# Editing a nanobody against a bacterial DNA primase

The target, from a Eubacteriales DNA primase and possibly a single domain of it: MNLFQNVKYGVNCREAAERYGVSINRQGKALCPFHNDRHPSLYVADDHFYCFACGAHGDVIDFAANFFDLPLYEAAQRLAADFGVDAKPAADKGSS

The starting binder, a nanobody (VHH) of 112 residues: EVQLVESGGGLVQAGGSLRLSCVASGIIDDDDALAWYRQPPGNERDWVATIVEDETYYADSVKGRFTVSRDNAKNTLYLQMNSLEPEDTATYYCWDAEGRIWGQGTLVTVSS

Predicted structure:
Amino acid sequence: MNLFQNVKYGVNCREAAERYGVSINRQGKALCPFHNDRHPSLYVADDHFYCFACGAHGDVIDFAANFFDLPLYEAAQRLAADFGVDAKPAADKGSS
Amino acid sequence: EVQLVESGGGLVQAGGSLRLSCVASGIIDDDDALAWYRQPPGNERDWVATIVEDETYYADSVKGRFTVSRDNAKNTLYLQMNSLEPEDTATYYCWDAEGRIWGQGTLVTVSS
């Protein structure tokens, strides 16, 4: 498996959101960090998120990319480092 | 396995109305968020509206003009578009948050 698959399947989206300071209530909702919202509108599940009020959505890598304003590859690297997931590329081609 | 099929698009004059439908081929739970997005020609896909349970949410550009609703008996999501403007011209897509799937899109063209 490559970096993206290792992170997508190895990092819980809810746990990542909480680690980065997003408070998720018992219904799985939170204040959305991606737009200015005074009411919980972000739904965060184990493997994805969706904001009902601004349409932001995706898997845990999309979450980190939006949260830190990073390209997807760098967001995946950040998650792998933070959660101790294998960040090595699956390919042996030696290209960067 | 769930598929989404949009319909109801077409050519309409500015100020007119149009209702889009999105039929799901599987069961849609009330807690599954369903949304409409649109992609204007040559632009990125923009969020339009969401319905989840009994709550609805709208982009500022469509508030007061568009209404999202669903009919669970028919597994169908609707978008009622009123007071249409040329800027509403786009391909409209429905989206299922839990399945993370898109429909194929239906084109809406609003002429001035």
């Amino acid at each position: 498996m490559n970096l993206f698959q290792n992170v997508k399947y190895g990092v819980n989206c809810r746990e990542a959101a909480e680690r980065y300071g997003v408070s998720i209530n018992r219904q799985g909702k939170a204040l959305c960090p991606f737009h200015n919202d005074r009411h919980p509108s972000l739904y965060v599940a184990d493997d994805h998120f969706y904001c009902f009020a601004c349409g932001a959505h995706g898997d845990v890598i999309d979450f980190a990319a939006n949260f830190f304003d990073l390209p997807l590859y760098e967001a995946a690297q950040r998650l792998a480092a933070d959660f101790g997931v294998d960040a090595k590329p699956a390919a042996d081609k030696g290209s960067s | 396995e769930v598929q989404l099929v949009e319909s109801g698009g077409g050519l309409v004059q500015a100020g007119g109305s149009l209702r889009l439908s999105c039929v799901a081929s599987g069961i849609i739970d009330d807690d599954d968020a369903l949304a409409w997005y649109r992609q204007p020609p040559g632009n990125e896909r923009d969020w339009v509206a969401t319905i989840v349970e009994d709550e609805t949410y709208y982009a500022d550009s469509v508030k007061g003009r568009f209404t999202v609703s669903r009919d669970n008996a028919k597994n169908t999501l609707y978008l009622q578009m009123n007071s249409l403007e040329p800027e509403d011209t786009a391909t409209y897509y429905c989206w299922d948050a839990e399945g993370r799937i898109w429909g194929q899109g239906t084109l809406v063209t609003v002429s001035s």

The site is a group of short strands and loops running from Asp47 to His57 of the target. Target Tyr50 and Phe52 meet residues from the nanobody's CDR loops, while target Ala53, Cys54, Gly55 and His57 lie against framework residues Trp47, Tyr37 and Trp102. Numbering is sequential along each chain and follows no antibody scheme.

All structures and binding changes here are computed predictions, not laboratory measurements. Each mutant is compared with the parent, the best design up to that point. Edits always refer to the binder.

## Y57I

Y57I is expected to hurt binding. In the parent, CDR2 residue Tyr57 rests against target Phe52 and Ala53, and with isoleucine there the complex cannot be placed reliably. A branched aliphatic side chain may be a poor substitute for a flat ring at this spot.

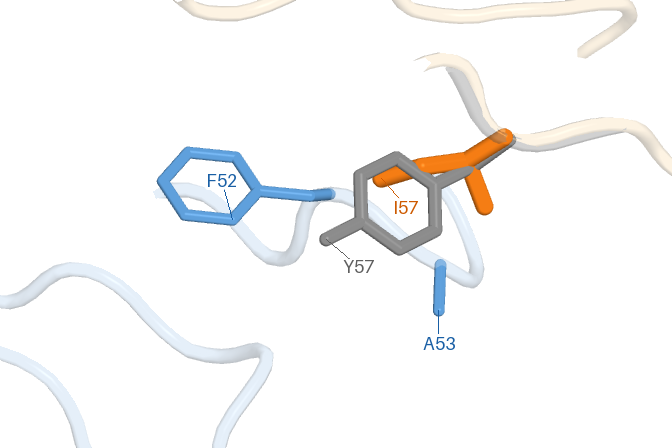
Y57I overlaid on the parent's pose near target Phe52 and Ala53, with the old side chain gray, the new one orange and target residues blue. These views use one predicted model apiece and draw its polar contacts as dashes; the discussion ignores those that don't recur across predictions.

## Y57S

The prediction for Y57S is also that it hurts. Serine keeps a hydroxyl but gives up the ring that covers target Phe52 and Ala53, and again no dependable pose emerges. Together, the two mutants suggest that the aromatic surface is what matters, and Tyr57 stays.

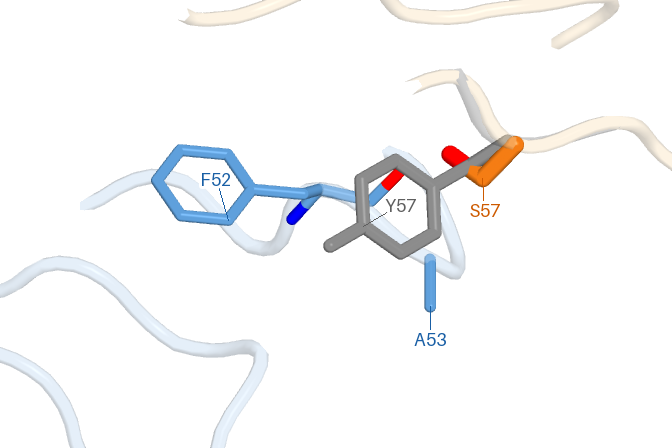
Y57S overlaid on the parent's pose, beside target Phe52 and Ala53.

## R100G

R100G is expected to hurt. Arg100 in CDR3 forms a salt bridge with target Asp47, hydrogen-bonds to its backbone and leans on target His48. Glycine has no side chain to do this and may also loosen the loop. The mutant's pose is uncertain, so these causes cannot be separated.

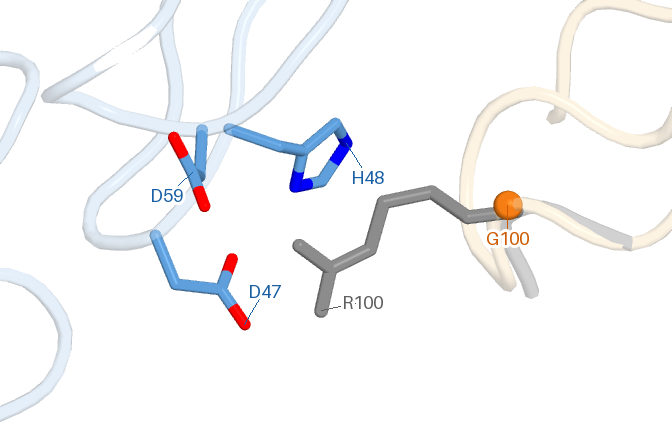
R100G overlaid on the parent's pose, with target Asp47, His48 and Asp59.

## T50S

T50S is expected to help, and it becomes the parent. Thr50 in CDR2 touches target Tyr50 and Phe52, hydrogen-bonding to the first and to the backbone of the second. Serine keeps the backbone bond and the Phe52 contact but lets go of target Tyr50, and binder Ala33 loses touch with Phe52.

Lost contacts do not explain a gain. One possibility is that dropping threonine's methyl group relieves crowding while preserving the useful hydroxyl.

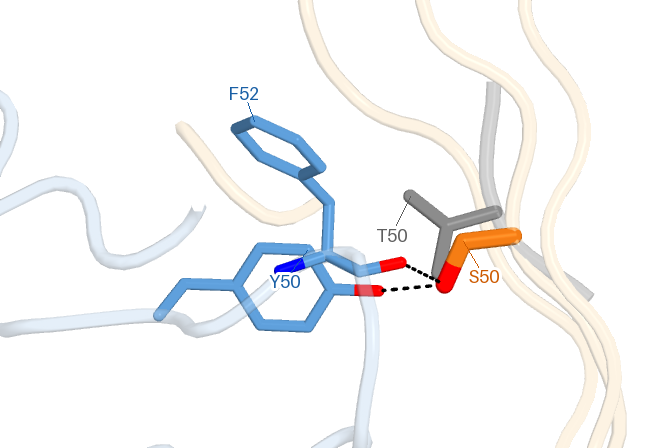
T50S next to target Tyr50 and Phe52.

## Y57I + W95L

Combining Y57I with W95L is expected to hurt badly. The pair removes one ring from target Phe52 and Ala53 and another, Trp95 in CDR3, from the starting contact with target Tyr50 and His57. No reliable pose remains. Y57I was already unfavorable in the previous parent, so the share due to W95L is unclear.

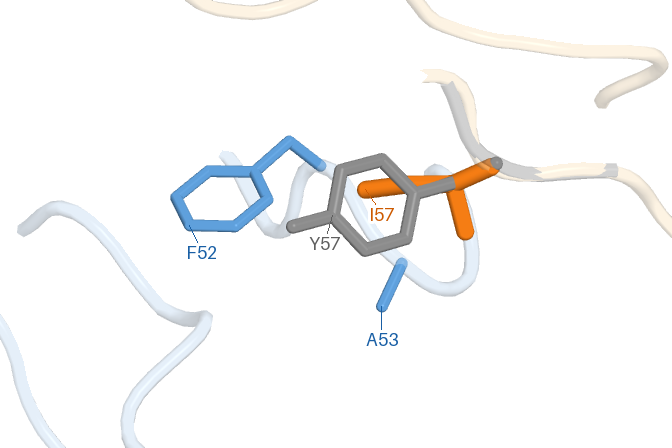
The Y57I edit overlaid on the parent's pose, near target Phe52 and Ala53.

## S50I

A large loss of binding is predicted for S50I. Isoleucine cannot make the hydrogen bond from Ser50 to the backbone of target Phe52, and it adds bulk where even threonine fares worse than serine. The complex has no well-defined arrangement, which fits the idea of a tight, polar spot.

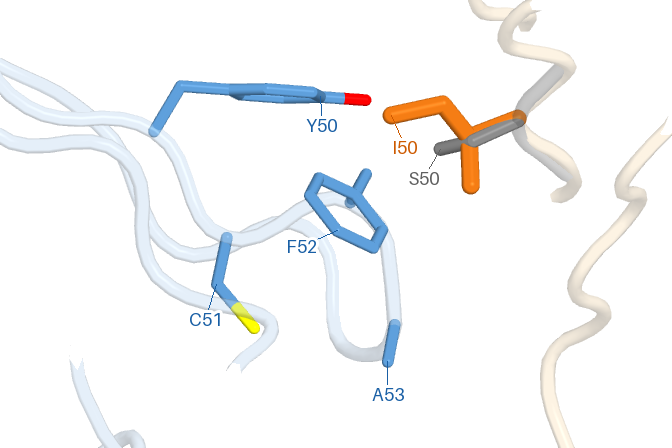
S50I overlaid on the parent's pose, among target Tyr50, Cys51, Phe52 and Ala53.

## V52Y + A97Y

Together, V52Y and A97Y are expected to help, and both are carried forward. In CDR2, Tyr52 takes over valine's contact with target Phe52. In CDR3, Ala97 reaches only target Tyr50, whereas Tyr97 extends to Phe52 and Gly55 as well.

Rings suit such a surface because they can lie against other rings and approach closely over a glycine. This mutant alone cannot divide the credit between its edits.

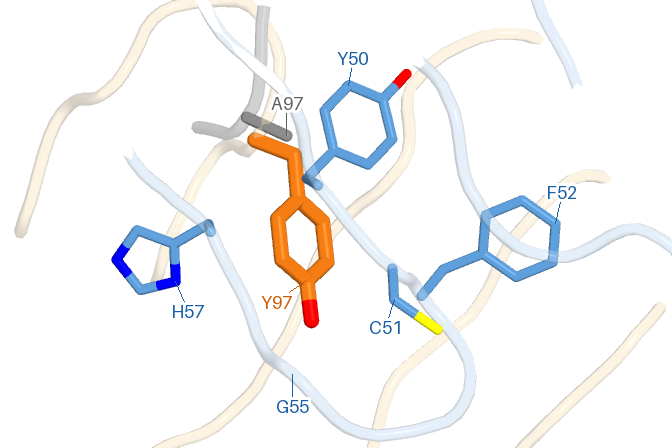
The A97Y edit with target Tyr50, Cys51, Phe52, Gly55 and His57.

## S50A + Y52M + E98D

The triple mutant S50A + Y52M + E98D is expected to hurt substantially. Ala50 loses the hydrogen bond to the backbone of target Phe52 and only grazes that residue, while Met52 still touches it. In CDR3, Glu98 merely brushes target Tyr43, His48 and Tyr50, and the shorter Asp98 settles against Tyr50.

Binder Tyr97 also shifts toward target His57 and away from Phe52 and Gly55. A weakened hold around Phe52 is a plausible cause, but no single edit can be blamed.

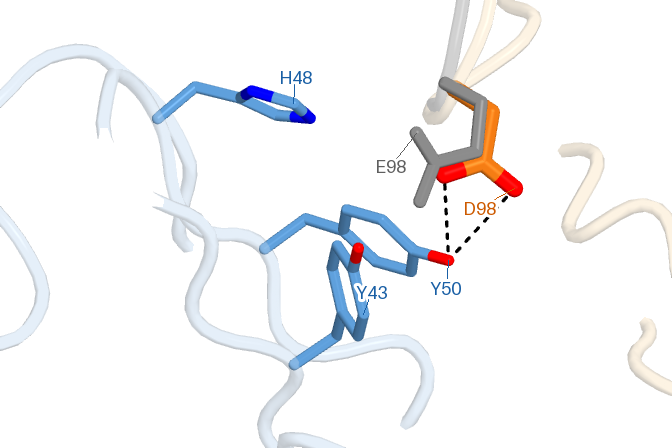
The E98D edit near target Tyr43, His48 and Tyr50.

## W95H

W95H is expected to make little difference, so the parent keeps Trp95. Tryptophan lies against target His57, which the smaller histidine hardly reaches, and binder Tyr97 loses its contact with target Gly55. The full tryptophan ring therefore seems dispensable in this parent, at least when a smaller ring replaces it.

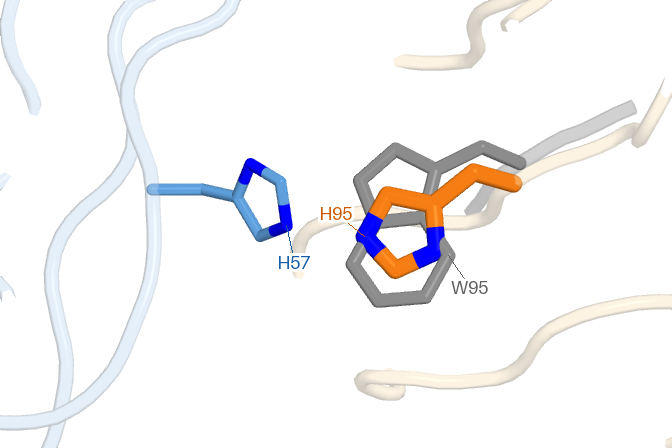
W95H beside target His57.

## Y52M + W95T

Y52M paired with W95T is predicted to hurt severely. The edits take away the rings facing target Phe52 and His57, and the binder can no longer be positioned with confidence. Both mutants containing Met52 fare poorly, as do both with a non-aromatic residue at 95, but each carries other edits too.

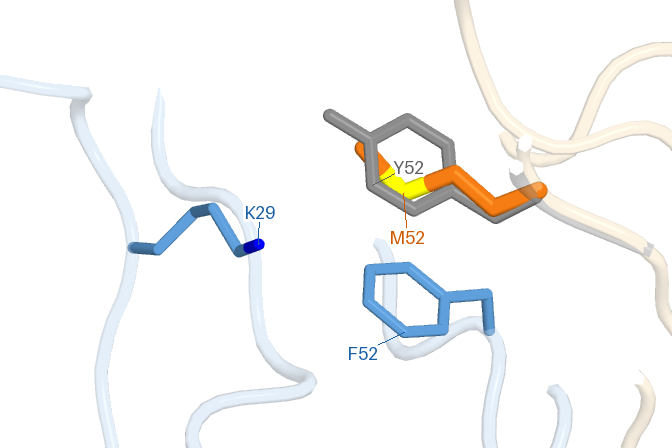
The Y52M edit overlaid on the parent's pose, with target Lys29 and Phe52.

## S50D

S50D is expected to hurt a great deal. Ser50 hydrogen-bonds to the backbone of target Phe52, whereas the aspartate mutant yields no trustworthy pose. Polarity alone is evidently not enough: aspartate is larger, cannot normally donate a hydrogen bond, and carries a charge that is costly to bury.

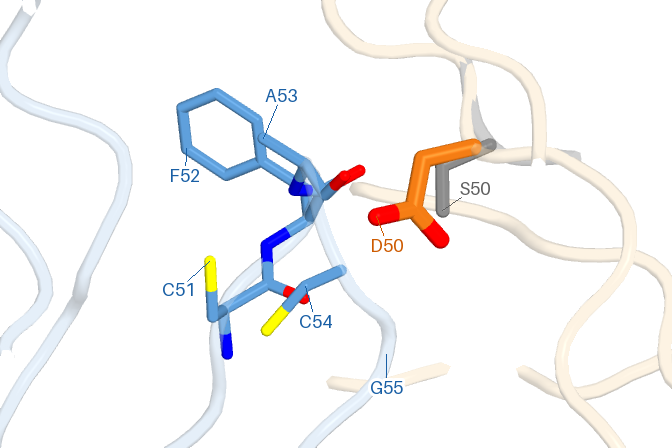
S50D overlaid on the parent's pose, along target Cys51 to Gly55.

## G99R

G99R is expected to help and joins the parent. Neither glycine nor arginine at this CDR3 position makes a lasting contact with the target, although nearby Tyr97 now also reaches target His57. Replacing a flexible glycine may steady the loop, but the contacts offer no direct explanation.

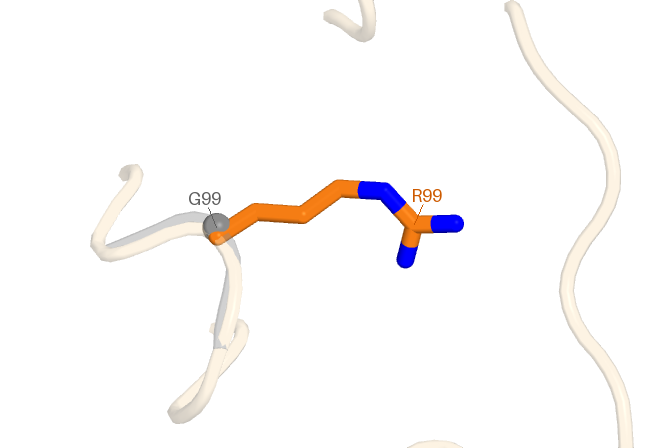
G99R, with no target residue close enough to be drawn.

## Y97A

Reverting position 97 with Y97A is expected to hurt. Tyr97 spans target Tyr50, Phe52, Gly55 and His57, while alanine retains only Tyr50. Binder Glu98 also loses a hydrogen bond to target His48.

Binder Trp95 regains target Tyr50 and Arg100 regains its salt bridge with target Asp47, yet these do not make up the difference. As a single edit, Y97A isolates the value of the large side chain at 97.

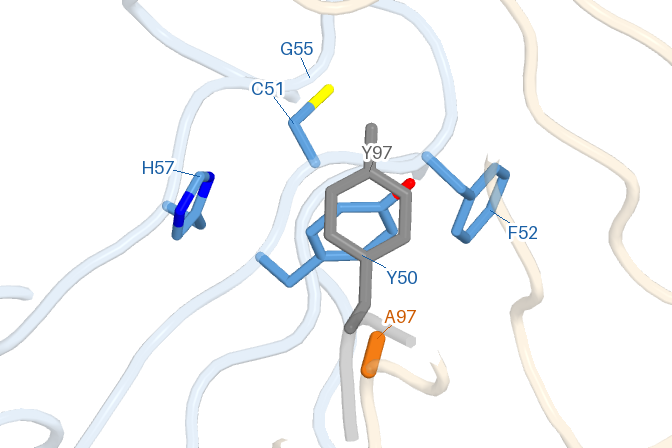
Y97A with target Tyr50, Cys51, Phe52, Gly55 and His57.

## Y52R

Predicted binding suffers with Y52R. In this parent, Tyr52 lies against target Phe52 and hydrogen-bonds to target Lys29. Arginine loses both interactions and brings its positive charge close to the lysine's, so repulsion probably adds to the cost of removing the ring.

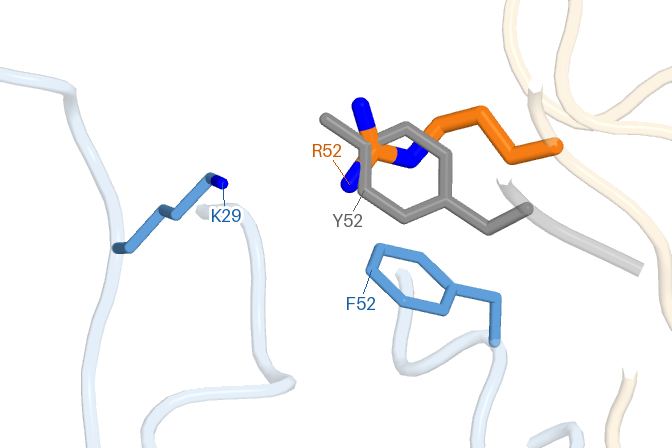
Y52R near target Lys29 and Phe52.

## I28E + D31T + Y97F

The combination I28E + D31T + Y97F is expected to help, and all three edits enter the parent. Positions 28 and 31 in CDR1 have no persistent target contact before or after. Phe97 covers the same target residues as tyrosine, namely Tyr50, Phe52, Gly55 and His57, so the hydroxyl appears unnecessary.

Binder Glu98 loses its hydrogen bond to target His48. The contacts do not account for the gain or show which edit produces it.

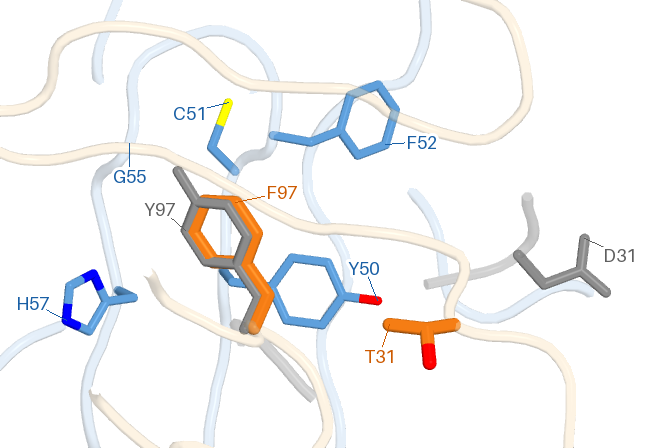
Y97F and D31T, with target Tyr50, Cys51, Phe52, Gly55 and His57.

## Y52V

Y52V, a return to the starting residue, is expected to hurt. Both side chains touch target Phe52, so the list of partners does not explain the loss. Tyrosine probably offers a broader face to that ring. This single edit supports Tyr52 independently of the change at 97 that first came with it.

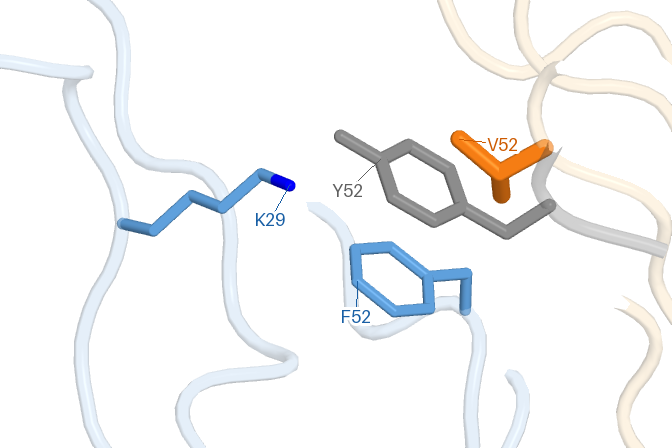
Y52V beside target Lys29 and Phe52.

## S50R

With S50R, the expected harm is large. A long, charged side chain replaces the small hydroxyl that bonds to the backbone of target Phe52, and the pose becomes unreliable. Isoleucine, aspartate and arginine differ widely in chemistry but are all larger than serine, which points to limited room.

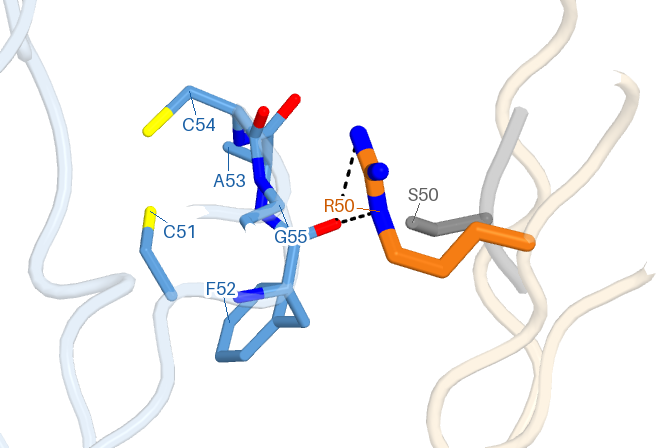
S50R overlaid on the parent's pose, along target Cys51 to Gly55.

## F97I

F97I is expected to hurt sharply. Isoleucine still meets target Tyr50 and Phe52 but falls short of Gly55 and His57, and binder Ala33 loses target Tyr50.

Other contacts appear: binder Trp47 touches target Phe52, Ser50 hydrogen-bonds to target Tyr50, and Arg100 forms the salt bridge with target Asp47. They do not compensate, suggesting that position 97 needs the reach and flatness of a ring as well as hydrophobicity.

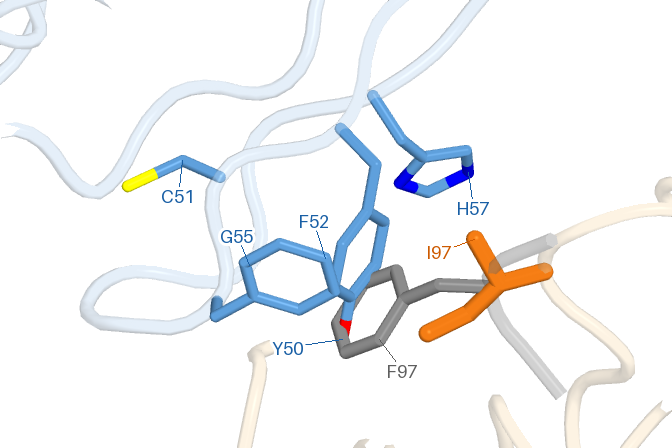
F97I with target Tyr50, Cys51, Phe52, Gly55 and His57.

## D32N + S50T + F97A

D32N + S50T + F97A is expected to hurt considerably. Position 32 in CDR1 has no stable target contact in either form, and Thr50 keeps serine's hold on target Phe52. Ala97 touches only target Tyr50, giving up Phe52, Gly55 and His57. Earlier single edits favor serine at 50 and a ring at 97, so both reversions may contribute, while the effect of D32N is unknown.

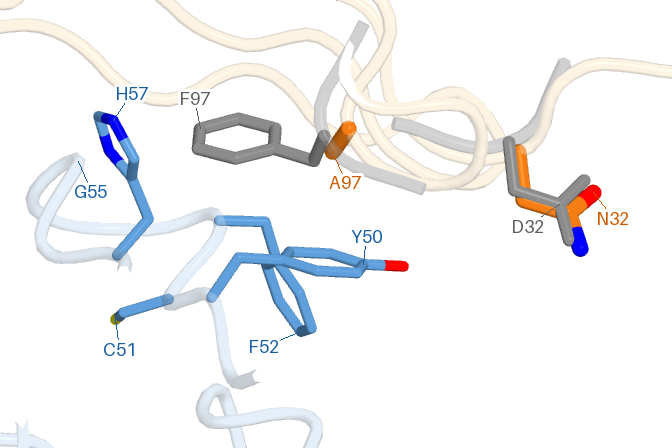
F97A and D32N, with target Tyr50, Cys51, Phe52, Gly55 and His57.

## The final design

The best design overall carries I28E + D31T + T50S + V52Y + A97F + G99R. It is predicted to bind far better than the starting nanobody, with a confidently modelled interface.

Its sequence: EVQLVESGGGLVQAGGSLRLSCVASGIEDDTDALAWYRQPPGNERDWVASIYEDETYYADSVKGRFTVSRDNAKNTLYLQMNSLEPEDTATYYCWDFERRIWGQGTLVTVSS

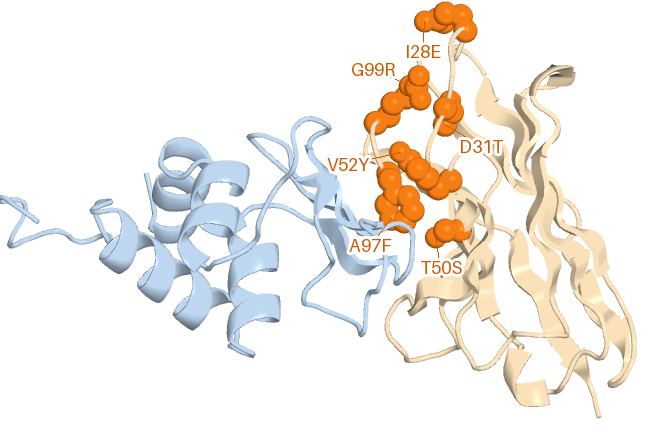
The final complex, with the target pale blue, the binder pale orange and side chains that differ from the start as orange spheres.

## What this target wants from a binder

The predictions favor aromatic side chains around target Phe52. Binder position 97 does best with phenylalanine or tyrosine, spanning target Tyr50, Phe52, Gly55 and His57. Tyrosines at binder positions 52 and 57 add further cover for Phe52. Position 50 favors serine, a small hydroxyl-bearing residue that bonds to the Phe52 backbone.

The framework supplies the rest of the core, though no mutant tests it. Binder Tyr37 hydrogen-bonds to target His57 and the Gly55 backbone, Trp47 covers target Ala53 to Gly55, and Trp102 meets His57. Binder Trp95 also meets target His57 but tolerates histidine. Arginine is preferred to glycine at binder position 99, apparently for indirect reasons, and at 100, where it rests on target His48 and the final design does without the Asp47 salt bridge.

The predictions argue against bulk or charge at binder position 50, a positive charge at 52 near target Lys29, and replacing the rings at 52, 57 or 97 with small or branched side chains, even when new polar contacts appear elsewhere.